User: Which surface does this nanobody cover on its target, peptide methionine sulfoxide reductase from Alphaproteobacteria?

Target: MSVKSPTAFEEALAQLNDGHQEGDFNGRRWGATVHRSKDGRRVWLLAEQLGGREIVSFNLYRTNDSGSVLMPCEMSSEKVVEFVLHFRPDA

Starting nanobody: AVQLQASGGGFVQPGGSLRLSCAASGFTFSDYFMGWFRQAPGKEREFVSAIEISEGTAYYADSVKGRFTISRDNSKNTVYLQMNSLRAEDTATYYCAAQPLSGPGGPRPRLYWGQGTQVTVSS

Co-folded model of the target and the binder:
Amino acid sequence: MSVKSPTAFEEALAQLNDGHQEGDFNGRRWGATVHRSKDGRRVWLLAEQLGGREIVSFNLYRTNDSGSVLMPCEMSSEKVVEFVLHFRPDA
Amino acid sequence: AVQLQASGGGFVQPGGSLRLSCAASGFTFSDYFMGWFRQAPGKEREFVSAIEISEGTAYYADSVKGRFTISRDNSKNTVYLQMNSLRAEDTATYYCAAQPLSGPGGPRPRLYWGQGTQVTVSS
Repeated sequence: MSVKSPTAFEEALAQLNDGHQEGDFNGRRWGATVHRSKDGRRVWLLAEQLGGREIVSFNLYRTNDSGSVLMPCEMSSEKVVEFVLHFRPDA
Repeated sequence: AVQLQASGGGFVQPGGSLRLSCAASGFTFSDYFMGWFRQAPGKEREFVSAIEISEGTAYYADSVKGRFTISRDNSKNTVYLQMNSLRAEDTATYYCAAQPLSGPGGPRPRLYWGQGTQVTVSS
């Protein structure tokens, strides 16, 4: 019988606190806002490159039995995953 | 078609206040984030504030915490940004934006933008 384990993406996302945070991604300053719904089923992230034009944004919908569905806004899933894995919020 | 109409900008002295409004049409308000970005002349756009419509949870950039308050009126499909203790560095064009909160089977999330409204803080 298998035990469901979180992915590296979900572990990294869990380290980001709700609220607005600034930090570094790919050598640039970024701001990121994270919201988790009260029922625990939805995570929203909106990040912007400070002083630039890039945005990373997505919804993550958690299911009871099958994990998560990642729904990027207007960028690829790969970009979203790369951001979450490598964004370094300030201490 | 989804449309966001921002209004309420103007000229104000430092220390003054303004209230921005963003009215939404073409969608139901219950499942969206809405918020504000701003862009000063010669600078890139930056996040100001956002609110989750159904739960009412609000978020702020550090530069505006304690001075700006975002709120919603779901009966009018409108969000507001109350800006107090305005400073010269708050001078910018303010843009309203919205993004659906979607799960499986829901609409694909996308970021919708409104027209800007100008805020000028000067002596």

Model: It covers a face of beta strands and adjoining loops, where the target's His35, Trp44 and Tyr61 lie among charged residues such as Arg42 and Glu74. All structures and binding outcomes here are computed predictions, not measurements. Numbering is sequential along each chain and follows no antibody scheme.

User: In the binder's CDR3, Leu101 rests against target Trp44, and Arg108 hydrogen-bonds to the backbone of target Cys73. How does Leu101Asp + Arg108Lys affect the bound state?

Model: It is predicted to be stabilised, making this variant the running best. Asp101 forms a salt bridge with target Arg42 and a hydrogen bond with target Tyr61, while Lys108 keeps the backbone bond. The new charge pairing probably helps, though neither mutation is tested alone.

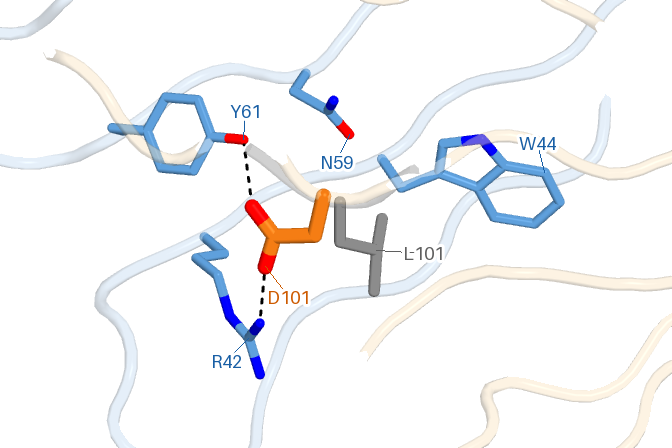
Leu101Asp, with the old side chain gray, the new one orange, and target Arg42, Trp44, Asn59 and Tyr61 blue. The close-ups each come from a single predicted structure, whose polar contacts are dashed; the text follows the consensus of the predictions, so the two can differ.

User: Binder Pro104 lies against target Tyr61 and Val69, while Leu111 touches target Ile55 and bonds through its backbone to target Glu74. How does Pro104Asn + Leu111Lys fare against the running best?

Model: It fares far worse in the prediction, with no reliable placement on the target. Making two nonpolar contact residues polar may remove support for CDR3.

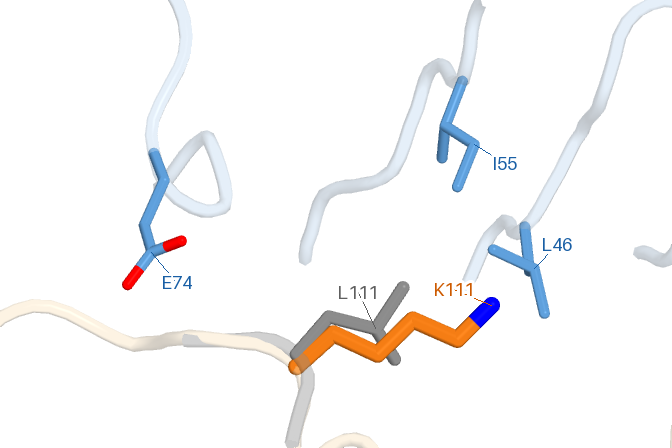
Leu111Lys beside target Leu46, Ile55 and Glu74.

User: Binder Asp101 pairs with target Arg42, and the Gly103 backbone bonds to target Tyr61. If the running best acquires Asp101Val + Gly103Arg, which way does binding move?

Model: Sharply downward, by prediction. Val101 still touches target Arg42 but cannot form a salt bridge. Arg103 keeps the backbone bond and leans on target Tyr61. Removing an acid and adding a base plausibly suits this arginine-bearing patch poorly.

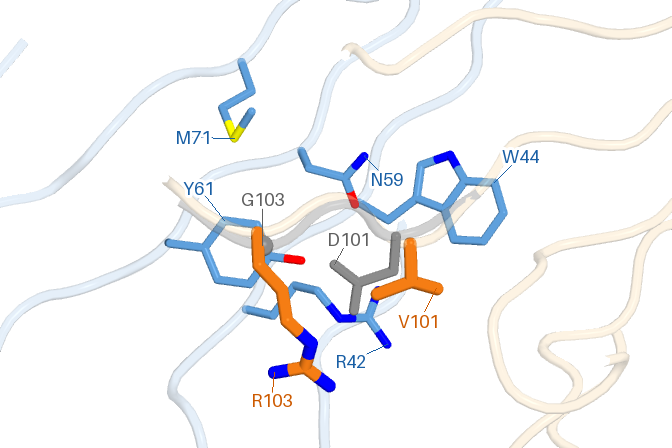
Asp101Val + Gly103Arg near target Arg42, Trp44 and Tyr61.

User: Glu52 in CDR2 touches target His35, and binder Leu111 meets target Ile55. Up, down or flat for Glu52Arg + Leu111Asn?

Model: Predicted binding is far down, and no dependable pose emerges. The charge reversal, the loss of a hydrophobic side chain, or both could be responsible.

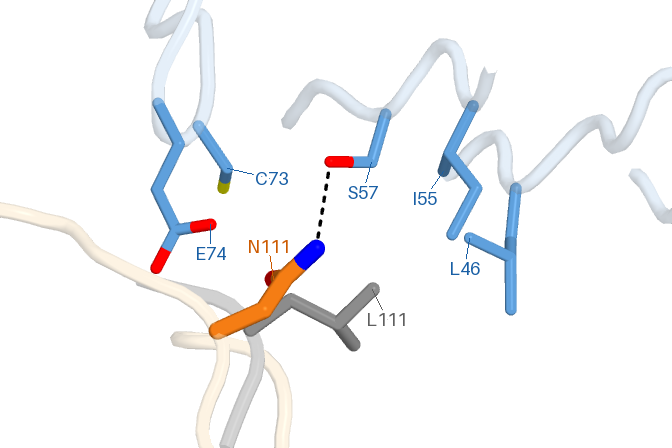
Leu111Asn beside target Leu46, Ile55 and Glu74.

User: Tyr59 in CDR2 contacts target Gly19 and Thr33 and hydrogen-bonds to target His35; Asp101 bridges to target Arg42. Say we introduce Tyr59Thr + Asp101Tyr. Gain, loss or no real change?

Model: A predicted loss. Thr59 reaches only target Gly19 and His20, while Tyr101 spreads over target Arg42, Trp44, Asn59 and Tyr61. The broader packing apparently cannot replace the lost polar bonds.

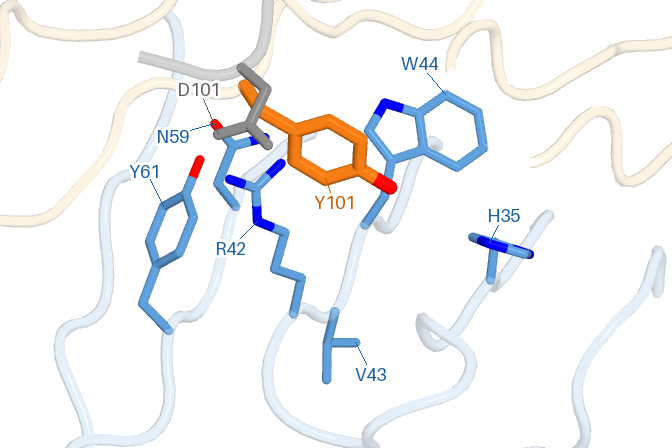
Asp101Tyr among target Arg42, Trp44, Asn59 and Tyr61.

User: With binder Glu52 against target His35 and Asp101 bonded to target Arg42 and Tyr61, what happens in the Glu52Asp + Asp101Leu variant?

Model: Binding is expected to go down. Asp52 gains a hydrogen bond to target His35, but Leu101 merely rests against target Arg42 and Trp44. Losing the acid at 101 is the likelier cause, since all three variants that replace it do worse.

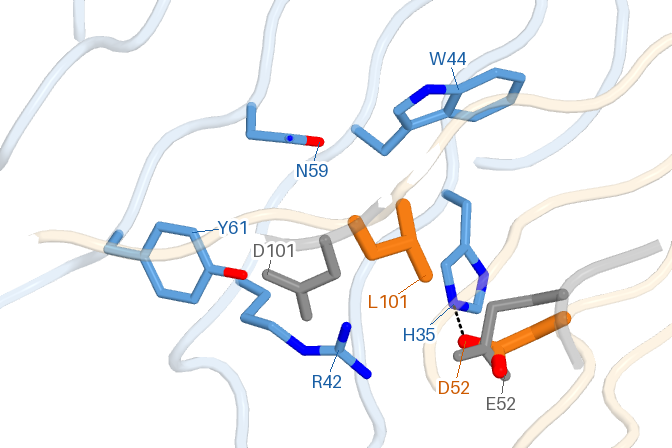
Glu52Asp + Asp101Leu near target His35, Arg42 and Trp44.

User: Binder Gln99 hydrogen-bonds to target Trp44 and Asn59, while Arg110 grazes target Cys73 and Glu74. What does Gln99Pro + Arg110Ile do to the bound state?

Model: It is greatly destabilised in the prediction, leaving the pose uncertain. Proline cannot make glutamine's side-chain hydrogen bonds and may distort the base of CDR3, though Ile110 could contribute.

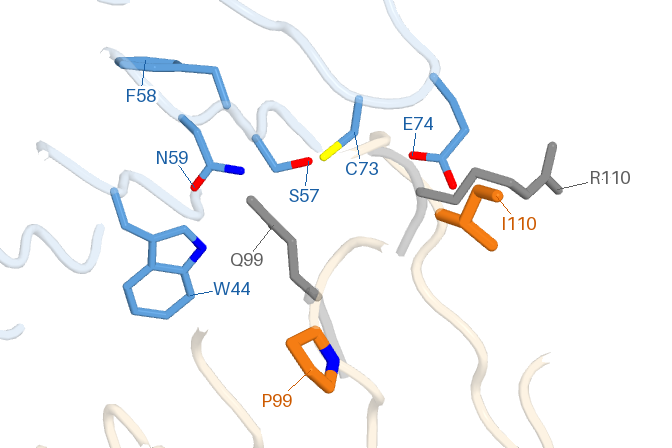
Gln99Pro + Arg110Ile laid onto the earlier design's pose, near target Trp44, Asn59 and Glu74.

User: Binder Pro109 sits against target Met71 and Cys73, and Leu111 against target Ile55. How does Pro109Ala + Leu111Lys compare with the running best?

Model: It is predicted to fare much worse. Ala109 retains only target Cys73. Lys111 keeps its backbone bond to target Glu74 but leaves target Ile55, as does binder Trp113. Thinner hydrophobic packing is a likely explanation.

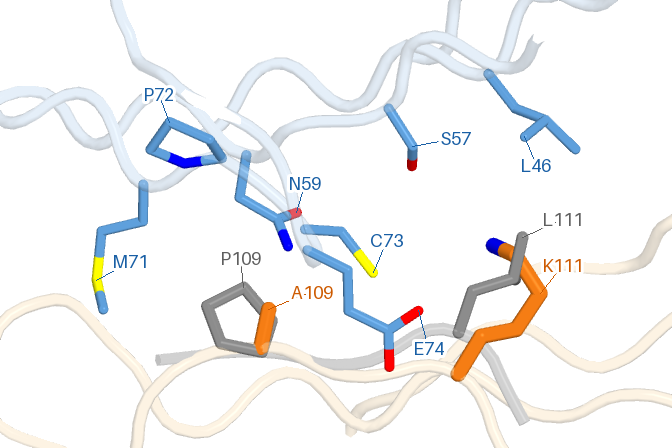
Pro109Ala + Leu111Lys near target Leu46, Met71, Cys73 and Glu74.

User: Phe33 in CDR1 contacts target His35 and Trp44, and Arg110 only brushes target Cys73 and Glu74. Where would Phe33Leu + Arg110Ser move binding?

Model: Steeply downward, as modelled. Ser110 hydrogen-bonds to target Glu74, but Leu33 keeps only target Trp44, and binder Gln99 loses its hold on that tryptophan. Disturbed packing around the ring may outweigh the new bond.

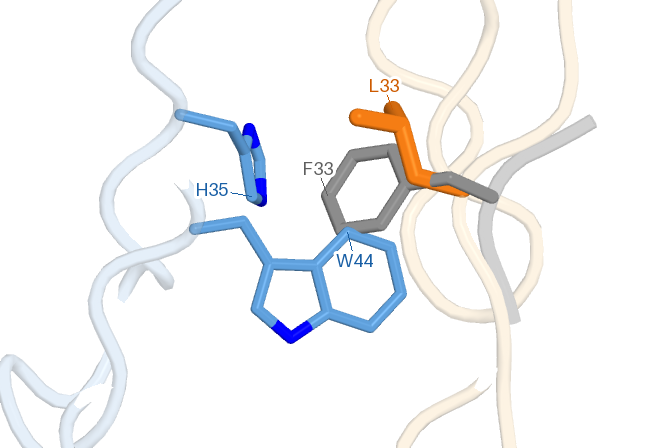
Phe33Leu beside target His35 and Trp44.

User: Binder Gln99 bonds to target Trp44 and Asn59, and Pro104 covers target Tyr61 and Val69. Is Gln99Leu + Pro104His up, down or flat?

Model: Down, by a large predicted margin. Leu99 touches target Trp44 and Leu46 without hydrogen bonding, and His104 just skims target Arg42. CDR3 seems to lose both a polar anchor and a snug fit at its tip.

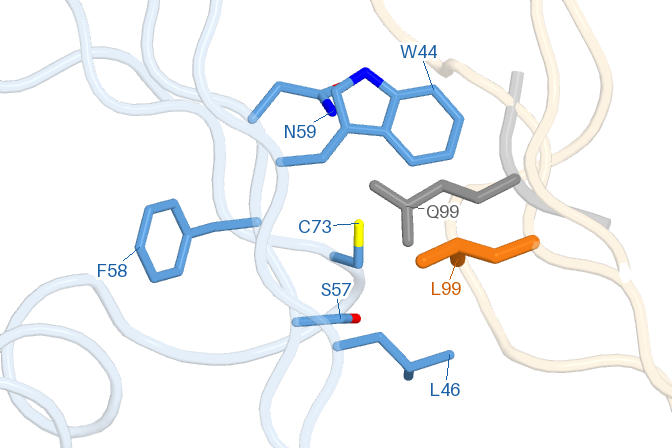
Gln99Leu among target Trp44, Leu46, Ser57 and Asn59.

User: Next to that same Gln99, binder Pro100 makes slight contact with target Asn59. Does Gln99Lys + Pro100Asp bring a gain, a loss or no real change?

Model: A predicted gain, and both mutations join the running best. Lys99 hydrogen-bonds to target Ser57 and Asn59 and to the backbone of target Leu45 and Phe58. The Asp100 backbone also bonds to target Asn59. Lysine's long reach and ammonium group probably suit this cluster of acceptors, while replacing proline frees a backbone NH, so either mutation may help.

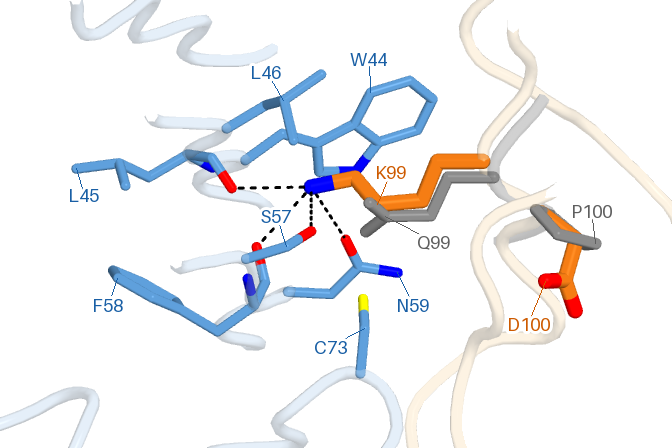
Gln99Lys + Pro100Asp among target Leu45, Ser57, Phe58 and Asn59.

User: Now binder Phe33 rests on target Trp44, and Arg110 forms a salt bridge with target Glu74. What happens with Phe33Val + Arg110Gly?

Model: Computed binding drops a long way. Val33 still meets target Trp44, but Gly110 hardly reaches target Glu74. Valine may fill too little space, or glycine may loosen CDR3.

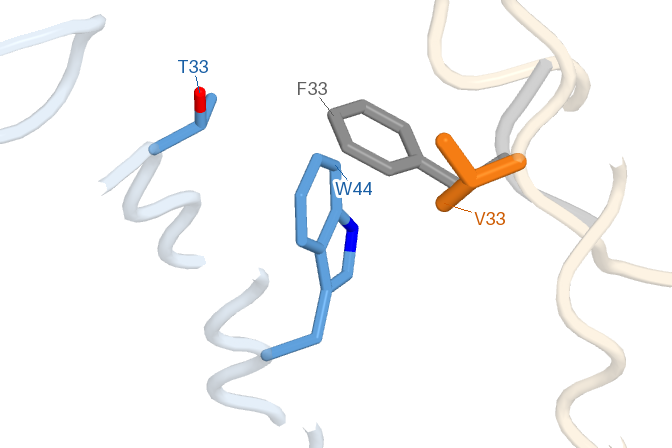
Phe33Val beside target Thr33 and Trp44.

User: Binder Gly105 has no lasting target contact, while Arg110 has that salt bridge. How would you characterise the bound state after Gly105Tyr + Arg110Lys?

Model: It is predicted to be essentially unaltered, so the running best stays. Tyr105 grazes target Thr63, and Lys110 touches target Glu74 without a salt bridge, suggesting that the bridge is dispensable.

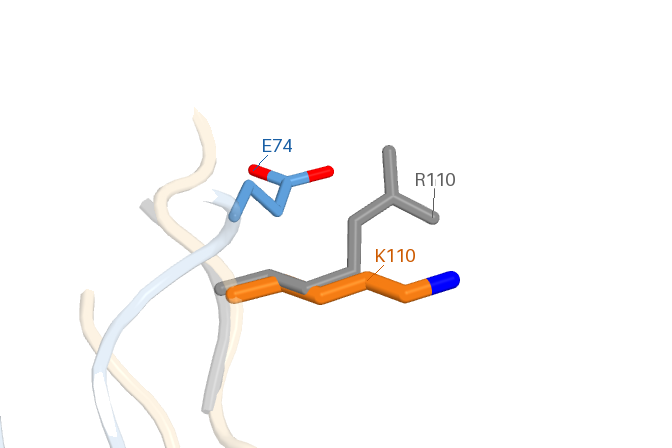
Arg110Lys beside target Glu74.

User: Binder Phe33 touches target Trp44, and Gly103 lightly brushes target Arg42, Tyr61 and Met71. How does Phe33Leu + Gly103Ser fare?

Model: Far worse, according to the prediction. Leu33 keeps its partner and Ser103 remains a marginal contact, so the mutated sites explain little. Binder Lys99 loses its bond to the target Leu45 backbone, which may signal a wider shift.

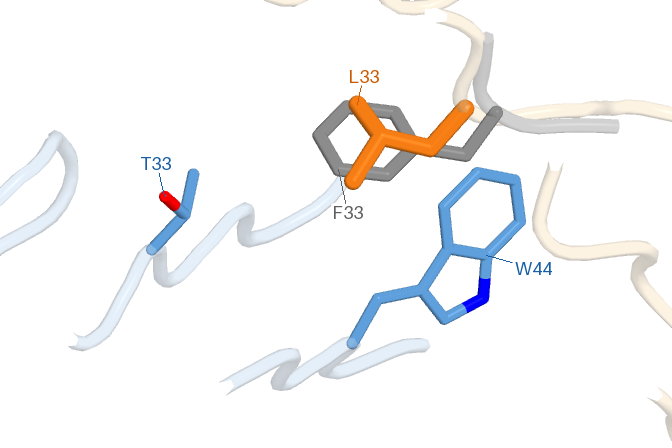
Phe33Leu beside target Thr33 and Trp44.

User: Binder Ser102 just reaches target Tyr61, and Phe33 still lies on target Trp44. Which direction would binding take with Phe33Asp + Ser102Gly?

Model: Strongly downward is the prediction, with no trustworthy pose. Burying a carboxylate against tryptophan is probably costly, and glycine may add unhelpful flexibility.

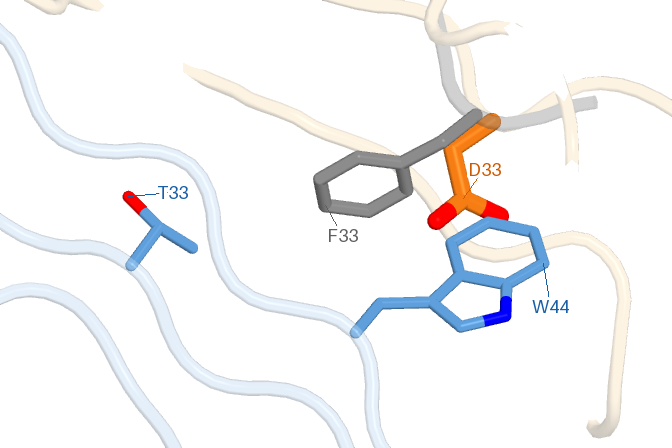
Phe33Asp laid onto the earlier design's pose, beside target Thr33 and Trp44.

User: Binder Phe33 and Glu52 both contact target Trp44, and Glu52 also meets target His35. Up, down or flat for Phe33Ile + Glu52Asp?

Model: Up, as predicted by the model, and this variant becomes the running best. Ile33 stays against target Trp44. Asp52 hydrogen-bonds to that ring and forms a salt bridge with target Arg42, which binder Glu55 now pairs with too. The smaller side chains may together let CDR2 settle closer.

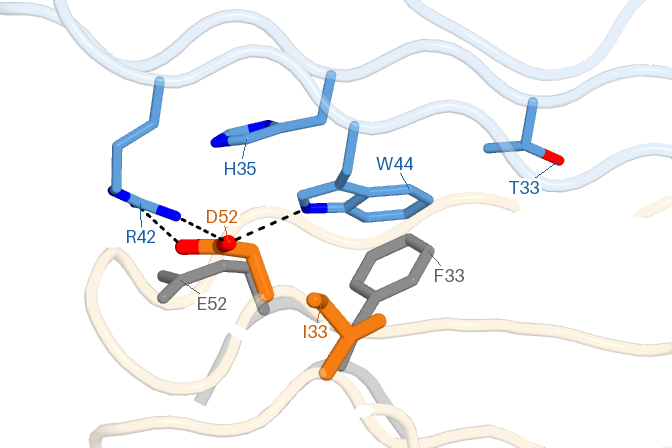
Phe33Ile + Glu52Asp among target Thr33, His35, Arg42 and Trp44.

User: Binder Asp52 holds those bonds, while Tyr59 spans target Gly19, Thr33, His35 and Trp44. Say we make Asp52Ser + Tyr59Ile. Gain, loss or neither?

Model: A large predicted loss. Ser52 touches only target His35, and Ile59 only target Gly19 and Thr33. Binder Glu55 also loses hydrogen bonds to target His35 and Lys38, so the polar network of CDR2 appears to unravel.

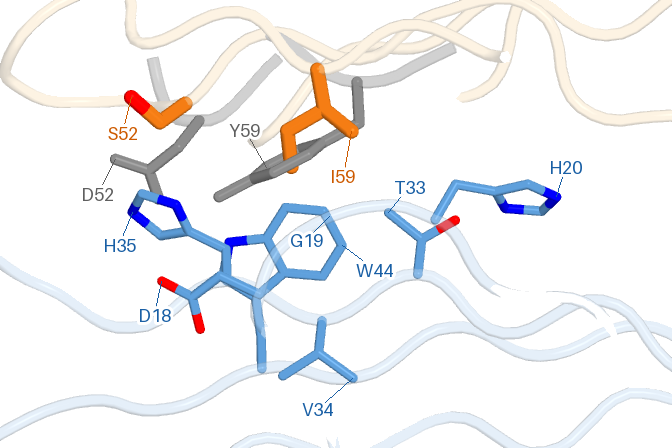
Asp52Ser + Tyr59Ile near target Gly19, Thr33, His35 and Trp44.

User: Binder Asp100 bonds through its backbone to target Asn59, and Gly106 skims target Met71. What happens with Asp100Gly + Gly106Asp?

Model: Binding is expected to fall sharply. Neither new residue keeps a steady contact, and binder Asp101 loses its bonds to target Arg42 and Tyr61. A flexible Gly100 may fail to position its neighbour, or Asp106 may reshape the loop.

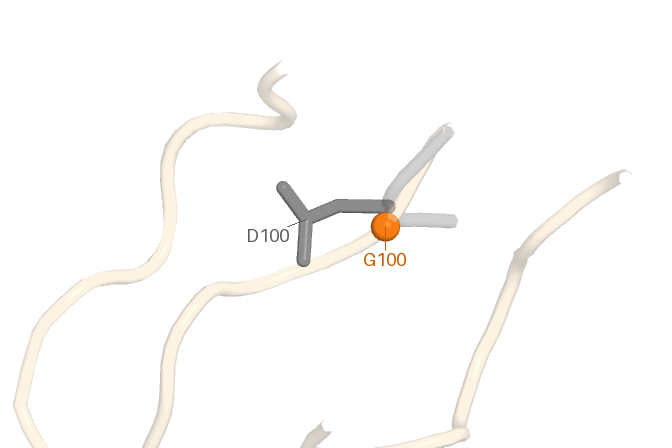
Asp100Gly, with no target residue close enough to draw.

User: Which design is best overall, and what does this target want from a binder?

Model: The best carries Phe33Ile + Glu52Asp + Gln99Lys + Pro100Asp + Leu101Asp + Arg108Lys. It is predicted to bind far better than the start, with a confidently modelled interface.

Its sequence: AVQLQASGGGFVQPGGSLRLSCAASGFTFSDYIMGWFRQAPGKEREFVSAIDISEGTAYYADSVKGRFTISRDNSKNTVYLQMNSLRAEDTATYYCAAKDDSGPGGPKPRLYWGQGTQVTVSS

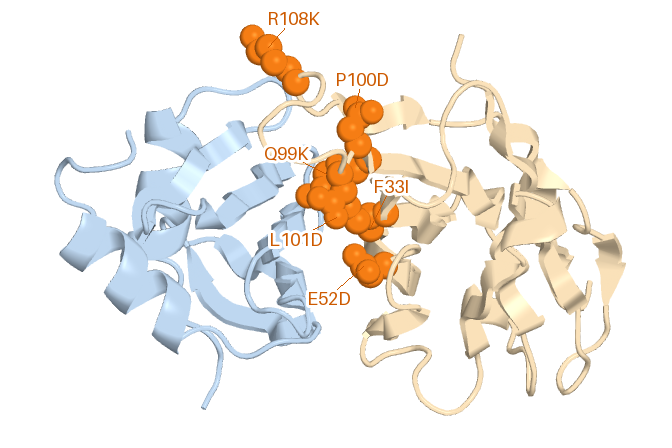
The whole final complex, with the target pale blue, the binder pale orange and side chains that differ from the start as orange spheres.

The predictions favor acids around target Arg42, supplied by binder Asp52, Glu55 and Asp101. They favor Ile33 against target Trp44, and Tyr59 for packing combined with a hydrogen bond to target His35. At the base of CDR3, they favor a long hydrogen-bond donor, Lys99, with Asp100 bonding through its backbone beside it.

Nonpolar contacts complete the fit: binder Pro104 on target Tyr61 and Val69, Pro109 on target Met71 and Cys73, and Leu111 on target Leu46 and Ile55. The binder's framework Phe37, Glu44 and Phe47 also touch the target but are untested.

The predictions discourage removing the acids at binder positions 52 and 101, placing leucine, valine or aspartate at 33, making 99 nonpolar or 111 polar, and replacing Tyr59, Pro104 or Pro109. Because every variant pairs two mutations, each single-position preference remains an inference.